# Shaping a minibinder for D-alanine--poly(phosphoribitol) ligase subunit 2

A serine at the start of a helix is the landmark of this site on D-alanine--poly(phosphoribitol) ligase subunit 2. An aspartate precedes it, an exposed isoleucine and leucine follow, and acidic side chains mark the far end of the helix.

Target sequence: MEGIEKTVHAYILDEFLPGEDPAELTDQTPLITGGILDSITTLKLVTFLEDHYNITVEAHEAGVDHLDSIRQIADLVAEKTRAA

Starting binder: SGAASEEELAELALRIAAAEDDPREMLRLVDELFELAGELNPRFAEYGELFGRRFERARDEEALRREAALFRHLVENDPELGRFFRDLVERAQ

Folding the sequences together gives this model.
């Protein structure tokens, strides 16, 4: 859980928020509803998660219900890795 | 050139909508759509790169169906892609 949040935090910061203060991105910062992720960057995130964790993100999971915070993303990844 | 490209995009969009039962053909058409649309708007070239990579890595029918479902989900739920696709289908009719 902590390791997943750390990995996702680094990815989002490096890929979508270059030059931003890492402390400004928390595990509850709204990603999609906060305007950090759009459809293209959400698809990039999904692809990263699938590749890094060897999981499958279903189409209905690729949105605000599962990807609107680092905490939600980590929860999804943890669920996917347990069910694998 | 621009008008002809819009006609081609509209025809591709209609074919994508009609390819519901054939995920491989649907995704092939989606790749063509984004390639052509990307010539007019670089943002759609980004979609093309992302879906193209995912299409290339899909190794079986189940993976192809998941990719097709992802495209449909984004069209249904994303304002930008949704408007783009629906406007093209409407033009083709």
């Amino acid at each position: 859980m902590e390791g997943i949040e750390k990995t996702v935090h680094a990815y989002i910061l490096d890929e979508f928020l270059p030059g931003e203060d890492p402390a400004e991105l928390t595990d509850q910062t709204p990603l999609i509803t906060g305007g950090i992720l759009d459809s293209i960057t959400t698809l990039k995130l999904v692809t990263f998660l699938e590749d890094h964790y060897n999981i499958t993100v279903e189409a209905h999971e690729a949105g605000v219900d599962h990807l609107d915070s680092i905490r939600q993303i980590a929860d999804l990844v943890a669920e996917k890795t347990r069910a694998a | 050139s621009g008008a002809a490209s819009e006609e081609e995009l509209a025809e591709l969009a209609l074919r994508i909508a009609a390819a519901e039962d054939d995920p491989r053909e649907m995704l092939r058409l989606v790749d063509e759509l984004f390639e052509l649309a990307g010539e007019l708007n670089p943002r759609f070239a980004e979609y093309g790169e992302l879906f193209g990579r995912r299409f290339e890595r899909a190794r079986d029918e189940e993976a192809l169906r998941r990719e097709a479902a992802l495209f449909r989900h984004l069209v249904e739920n994303d304002p930008e892609l949704g408007r783009f696709f629906r406007d093209l289908v409407e033009r083709a009719q």

Every structure and binding effect described here is predicted by computer, not measured. Each mutant is built on the best design so far, called the parent, and compared with it. Residues belong to the binder unless marked as the target's.

## Around the serine and the acidic patch

Mutant 1. His73 in helix 4 hydrogen-bonds to the backbone of target Ala59, and loop residue Asp78 to target Ser39. What does p.His73Met + p.Asp78Ser do?

Result: The pair is predicted to be harmless, and the parent stays. Met73 trades target Ala59 for target His60, while Ser78 preserves a hydrogen bond to target Ser39. A small polar residue may suffice at 78.

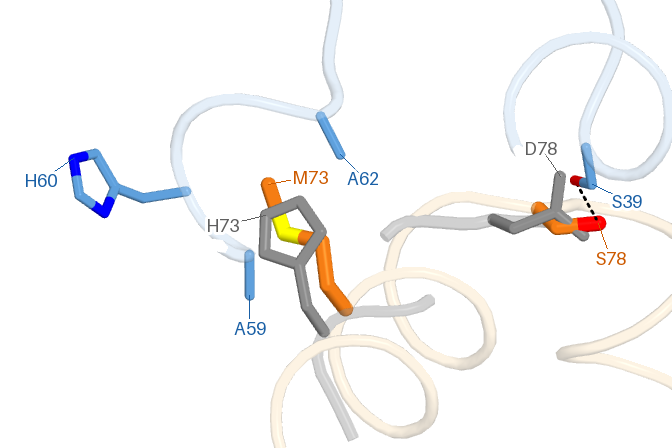
Close-up of p.His73Met + p.Asp78Ser, with old side chains gray, new ones orange and target Ser39, Ala59, His60 and Ala62 blue. The close-ups each come from a single predicted structure, whose polar contacts are dashed; some don't hold up in repeat predictions, and the text doesn't count them.

Mutant 2. In helix 3, Tyr47 covers target Ser39 and Ile40, and Arg57 pairs with target Glu50 and Asp51. Asp78 bonds to target Ser39. How does p.Tyr47Thr + p.Arg57Tyr + p.Asp78Ile fare?

Result: It is expected to be a much weaker binder. Thr47 hardly reaches the target, Tyr57 loses the salt bridges, and Ile78 meets target Ile32, Asp38 and Ser39 without hydrogen bonding. Any of these could contribute.

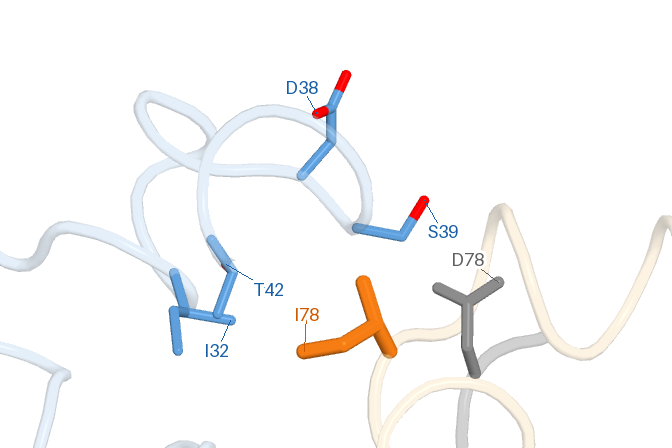
The p.Asp78Ile change beside target Ile32, Asp38, Ser39 and Thr42.

Mutant 3. In helix 4, Arg66 rests on target Thr56 and Ala69 grazes target Ala59, while the loop's Asp78 holds target Ser39. What about p.Arg66Glu + p.Ala69Met + p.Asp78Leu?

Result: This mutant is far less likely to bind, by the model. Glu66 reaches target Glu58 and the Ala59 backbone, Met69 adds little, and Leu78 lies against target Ser39 and Thr42. Neighbouring negative charges or the lost polar group at 78 may be responsible.

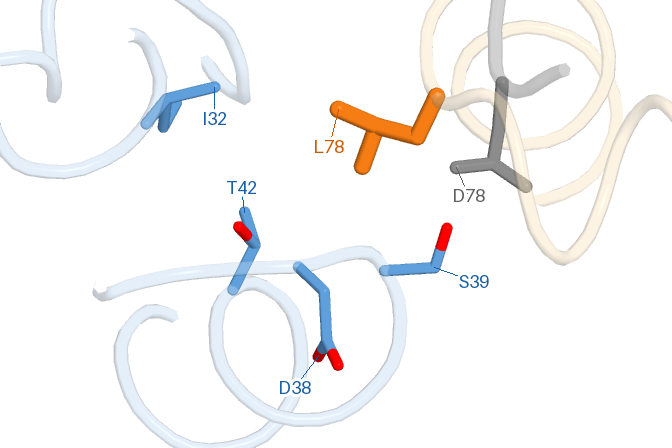
The p.Asp78Leu change beside target Ile32, Asp38, Ser39 and Thr42.

Mutant 4. Arg54 in helix 3 touches target Leu43 and bonds to target Thr47 and Glu50. Ala69 skims target Ala59, and Leu70 spans target Leu43 and Ala59. What follows from p.Arg54Met + p.Ala69Glu + p.Leu70Glu?

Result: The set is predicted to be very harmful, and no reliable complex emerges. Plausibly, methionine cannot replace arginine's polar bonds, and glutamate suits the hydrophobic patch poorly.

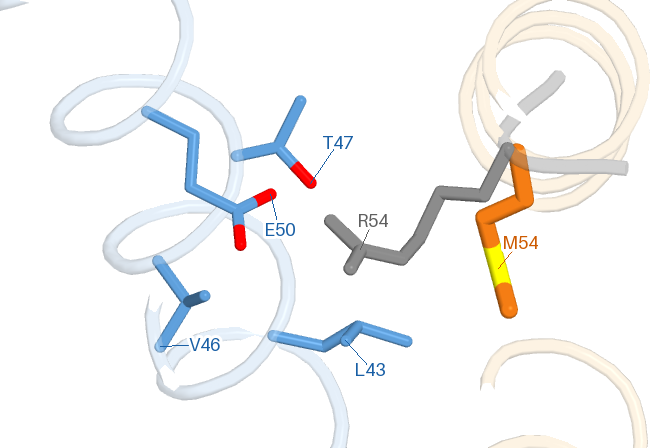
The p.Arg54Met change with target Leu43, Val46, Thr47 and Glu50.

Mutant 5. Tyr47 lies over target Ser39 and Ile40, whereas Gly2 in helix 1 and loop residue Arg59 have no lasting target contact. What does p.Gly2Pro + p.Tyr47His + p.Arg59Glu do?

Result: It is expected to be a stronger binder and becomes the parent. His47 hydrogen-bonds to target Ser39 and still touches target Ile40, while Asp78 gives up a bond to that serine. Glu46 gains a salt bridge to target Lys44, and His73 engages target Ala62. The compact polar ring at 47 may help, though Pro2 and Glu59 could act indirectly.

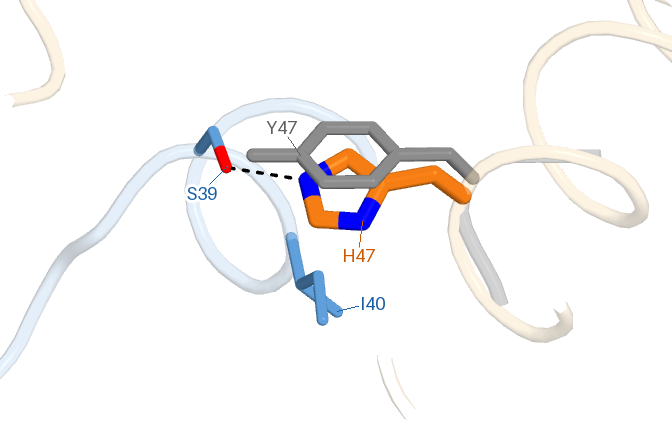
The p.Tyr47His change with target Ser39 and Ile40.

Mutant 6. Glu46 in helix 3 touches target Ile40 and pairs with target Lys44, Arg57 pairs with target Asp51, and Leu81 in helix 5 brushes target Ser39. How does p.Glu46Trp + p.Arg57Thr + p.Leu81Gln fare?

Result: By the model, it is far less likely to bind, and its placement is uncertain. Removing charge pairs at both ends of helix 3 is a possible cause.

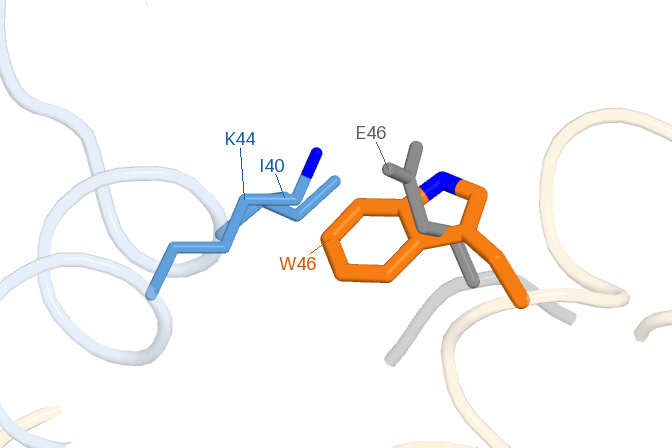
The p.Glu46Trp change, laid onto the parent's pose, with target Ile40 and Lys44.

Mutant 7. Arg54 bonds to target Thr47 and Glu50, and Leu74 in helix 4 sits against target Ser39 and Leu43. What about p.Arg54Lys + p.Leu74His?

Result: The pair is predicted to be very harmful, leaving no dependable binding geometry. Lysine keeps the charge but may miss arginine's hydrogen bonds, and histidine may be too polar beside target Leu43.

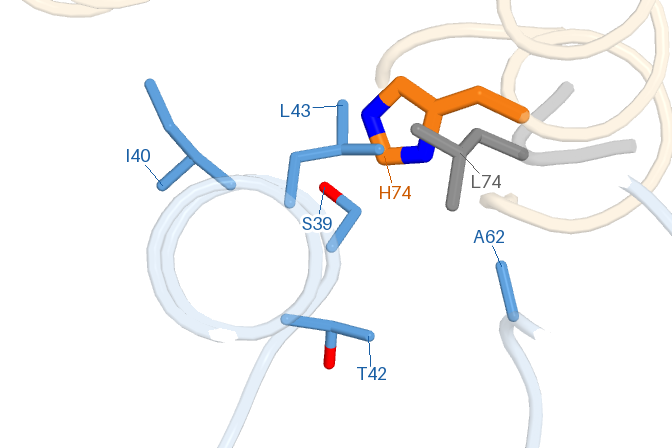
The p.Leu74His change near target Ser39, Leu43 and Ala62.

Mutant 8. His47 bonds to target Ser39, Arg57 pairs with target Asp51, and Arg66 touches target Thr56. What comes of p.His47Tyr + p.Arg57Lys + p.Arg66His?

Result: This is expected to be a weaker binder. Tyr47 and Lys57 keep those partners, and His66 adds target Glu58 and the Val57 backbone. However, His73 leaves target Ala62, and Asp78 swaps its backbone bond with target Ser39 for another bond to that residue. These shifts may outweigh the gains.

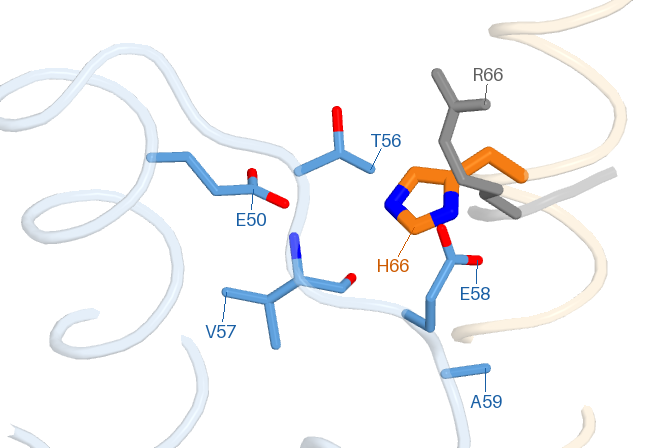
The p.Arg66His change near target Thr56, Val57 and Glu58.

## The hydrophobic centre and the helices behind it

Mutant 9. Phe51 in helix 3 presses against target Leu43. What does p.Phe51Tyr do?

Result: The change is predicted to be harmful. Tyr51 still meets target Leu43, but Arg43 loses touch with target Ile40. The added hydroxyl may be costly in nonpolar surroundings.

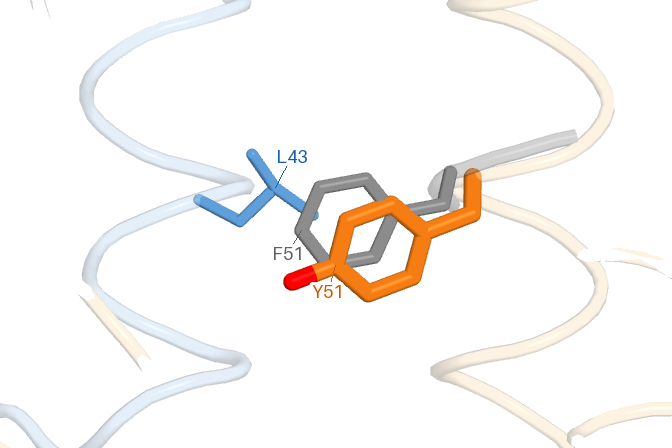
The p.Phe51Tyr change with target Leu43.

Mutant 10. Leu40 in helix 2 has no lasting contact with the target. How does p.Leu40Arg fare?

Result: It is predicted to be helpful and is carried forward. Arg40 also stays off the target, while Asp78 regains a hydrogen bond to target Ser39. Any benefit seems indirect, perhaps through helix positioning or attraction to an acidic target.

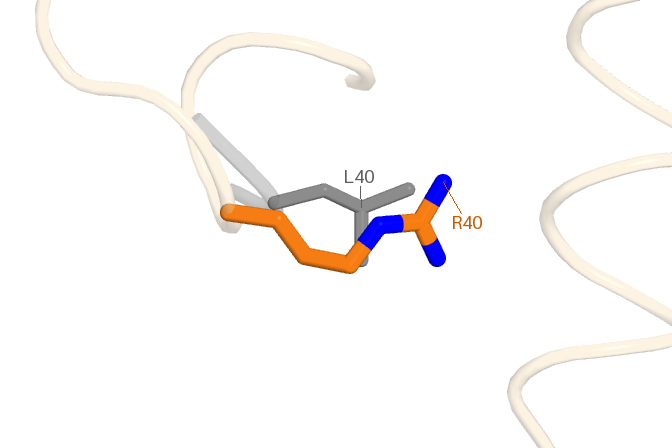
The p.Leu40Arg change, with no target residue near enough to draw.

Mutant 11. Leu50 in helix 3 nestles among target Ile40, Leu43 and Lys44. What about p.Leu50Val?

Result: The mutant is less likely to bind, by the model. Val50 retains target Leu43 and Lys44 but misses Ile40, and His73 loses its backbone bond to target Ala59. Valine is probably too short, and it favors helices less than leucine does.

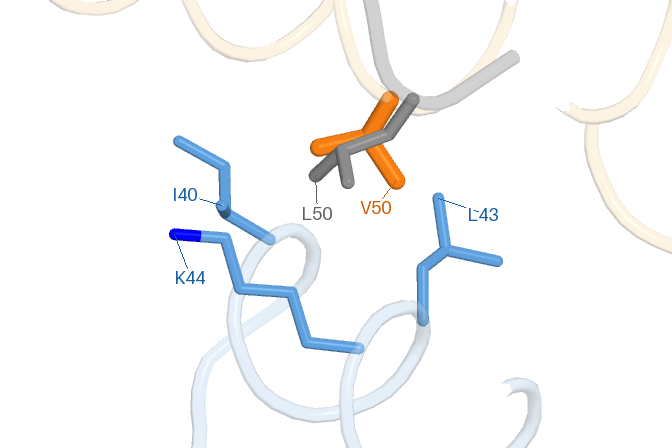
The p.Leu50Val change with target Ile40, Leu43 and Lys44.

Mutant 12. Leu36 in helix 2 lies outside the interface. What does p.Leu36Arg do?

Result: It is predicted to be harmless but is not kept. Arg36 finds no target partner, and Leu74 slips off target Ser39. Extra positive charge alone apparently brings no gain here.

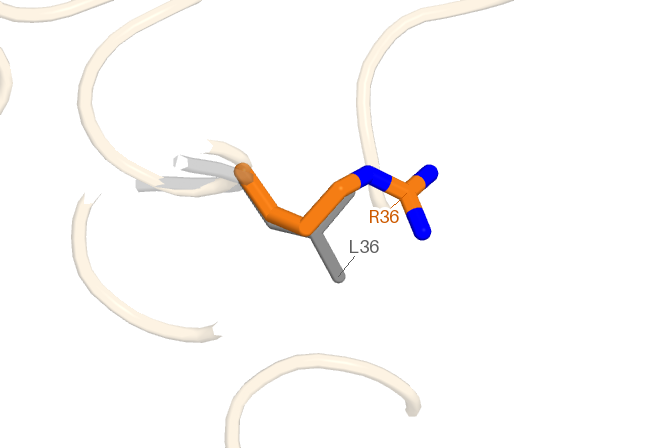
The p.Leu36Arg change, with no target residue near enough to draw.

Mutant 13. Phe51 still contacts target Leu43 in the parent carrying Arg40. How does p.Phe51Tyr fare in this setting?

Result: It is expected to be a much weaker binder. Tyr51 stays on target Leu43, joined by Arg54, but Leu50 loses target Ile40 and Leu74 loses target Ser39. Accommodating the hydroxyl may disturb neighbouring side chains.

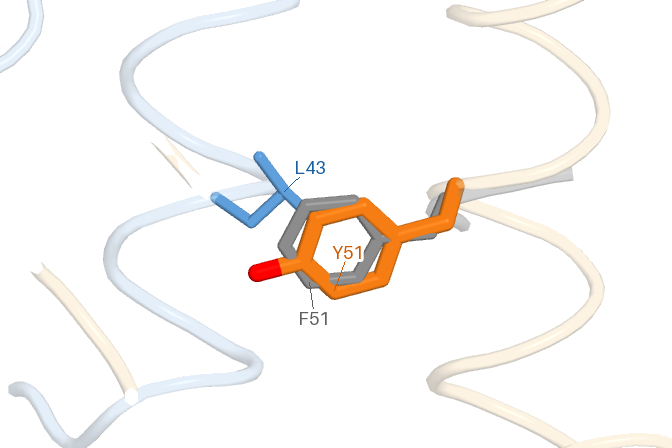
The p.Phe51Tyr change beside target Leu43.

Mutant 14. Phe51 touches target Leu43, while Ala17 in helix 1 and Pro79 in helix 5 lack target partners. What follows from p.Ala17Glu + p.Phe51Tyr + p.Pro79Glu?

Result: The combination is predicted to be harmful. Neither glutamate engages the target. Tyr51 and Arg54 meet target Leu43, and Leu50 again loses target Ile40. Given its effect alone, tyrosine is the likely cause.

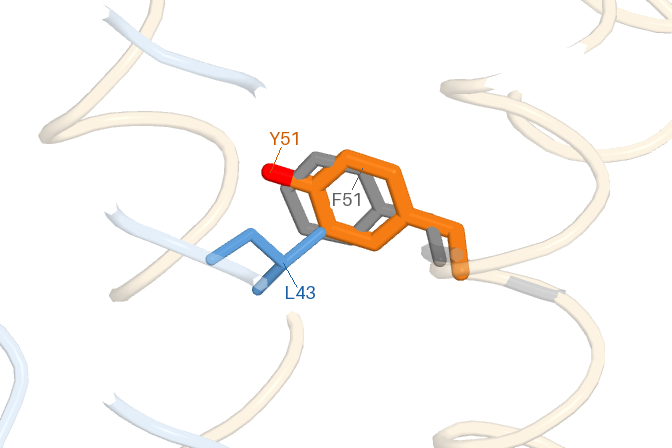
Close-up of p.Phe51Tyr and target Leu43.

Mutant 15. Leu50 spans target Ile40, Leu43 and Lys44, and Arg83 in helix 5 is off the interface. What about p.Leu50Val + p.Arg83Asp?

Result: By the model, it is less likely to bind. Asp83 makes no lasting contact, and Val50 again falls short of target Ile40, suggesting that leucine's reach matters.

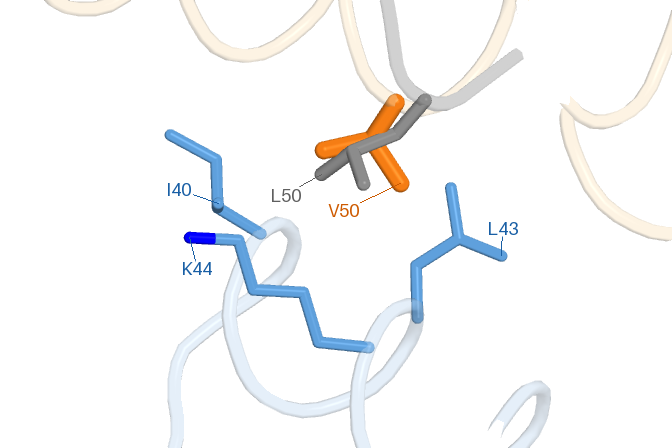
The p.Leu50Val change among target Ile40, Leu43 and Lys44.

## Helix 4 and the surface around target Ala59

Mutant 16. His73 bonds to the backbones of target Ala59 and Ala62 and touches target His60. Pro2 and helix 4's Leu64 have no target partners. What does p.Pro2Gly + p.Leu64Glu + p.His73Phe do?

Result: The set is predicted to be harmless, and the parent stays. Phe73 covers target Ala59, His60, Ala62 and Gly63, while Gly2 and Glu64 stay clear. Broader packing may offset the lost hydrogen bonds.

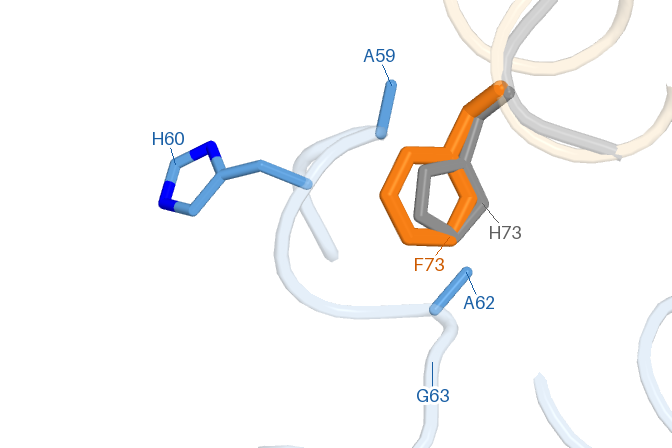
The p.His73Phe change with target Ala59, His60, Ala62 and Gly63.

Mutant 17. Arg66 leans on target Thr56, and Leu74 on target Ser39 and Leu43. How does p.Arg66Tyr + p.Leu74Ser fare?

Result: It is far less likely to bind, by the model, and cannot be placed reliably. Serine may leave a gap beside target Leu43. That fits the earlier mutant with a polar residue at 74, though neither isolates the position.

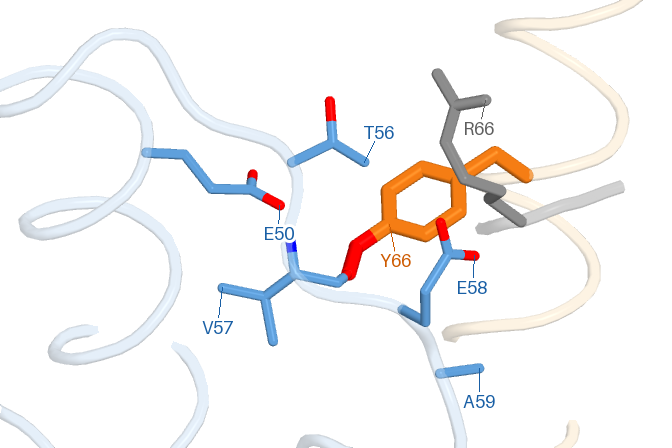
The p.Arg66Tyr change near target Thr56, Val57 and Glu58.

Mutant 18. Phe44 in helix 3 has no lasting target contact, and His73 bonds to the backbones of target Ala59 and Ala62. What comes of p.Phe44Tyr + p.His73Phe?

Result: This is expected to be a stronger binder and becomes the parent. Phe73 again covers target Ala59, His60, Ala62 and Gly63, and Tyr44 stays off the target. Target Ser39 loses its contact with binder Leu74 and a bond to binder Asp78. Phe73 brought no net gain with other companions, so Tyr44 may help indirectly, or those companions may have masked a benefit.

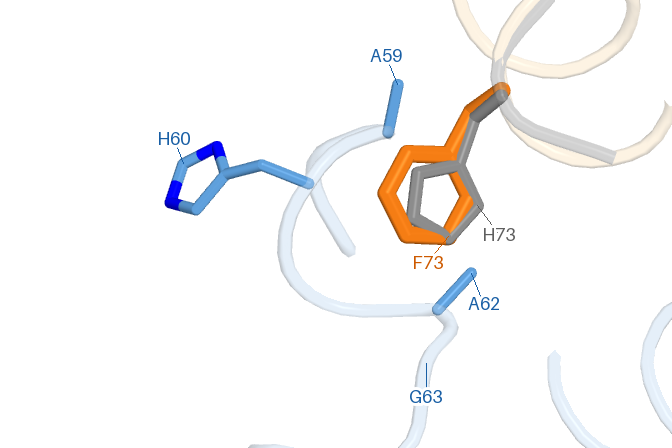
The p.His73Phe change beside target Ala59, His60, Ala62 and Gly63.

Mutant 19. Ala69 only just reaches target Ala59. What does p.Ala69Val do?

Result: The change is predicted to be very harmful. Val69 makes fuller contact with target Ala59, and Glu80 no longer sits near the like-charged target Asp38, so the contacts do not explain the loss. Branched valine might strain the helix or its fit.

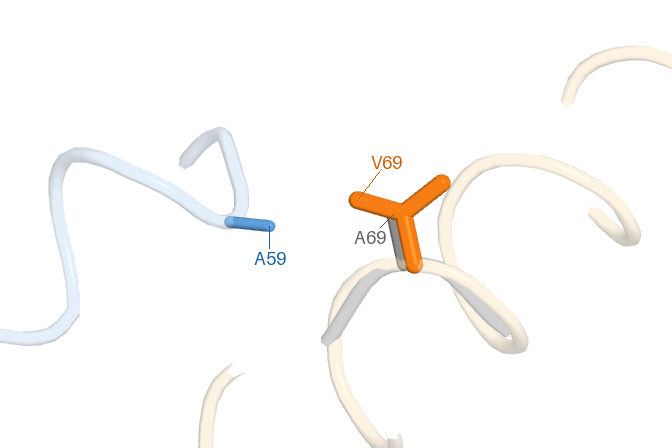
The p.Ala69Val change with target Ala59.

## The whole interface

The best design is mutant 18, carrying p.Gly2Pro + p.Leu40Arg + p.Phe44Tyr + p.Tyr47His + p.Arg59Glu + p.His73Phe. It is expected to be a much stronger binder than the starting design, and its interface is predicted with confidence.

Final binder: SPAASEEELAELALRIAAAEDDPREMLRLVDELFELAGERNPRYAEHGELFGRRFERAEDEEALRREAALFRFLVENDPELGRFFRDLVERAQ

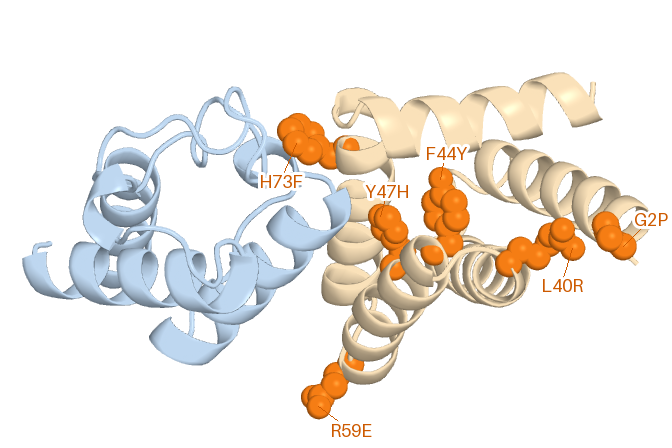
The final complex, with the target pale blue, the binder pale orange and side chains that differ from the start as orange spheres.

## What this target wants from a binder

The predictions favor a nonpolar centre around target Leu43, made of Leu50, Phe51, Leu70 and Leu74. The clearest evidence is for leucine's reach at 50 and a ring without a hydroxyl at 51.

Around that centre, the favored designs match charges along helix 3: Arg43 with target Asp38, Glu46 with target Lys44, Arg54 with target Glu50, and Arg57 with target Asp51. They offer target Ser39 hydrogen-bonding partners, His47 and Asp78, and the best lays Phe73 over the surface around target Ala59. Support for these choices comes from modelled contacts and combined changes. Arg40 shows that a position outside the interface can also improve predicted binding.

The predictions argue against valine at 50 or 69 and tyrosine at 51. Less directly, they disfavor polar residues at 70 or 74, bulky hydrophobic residues at 78, and removal of the salt bridges along helix 3.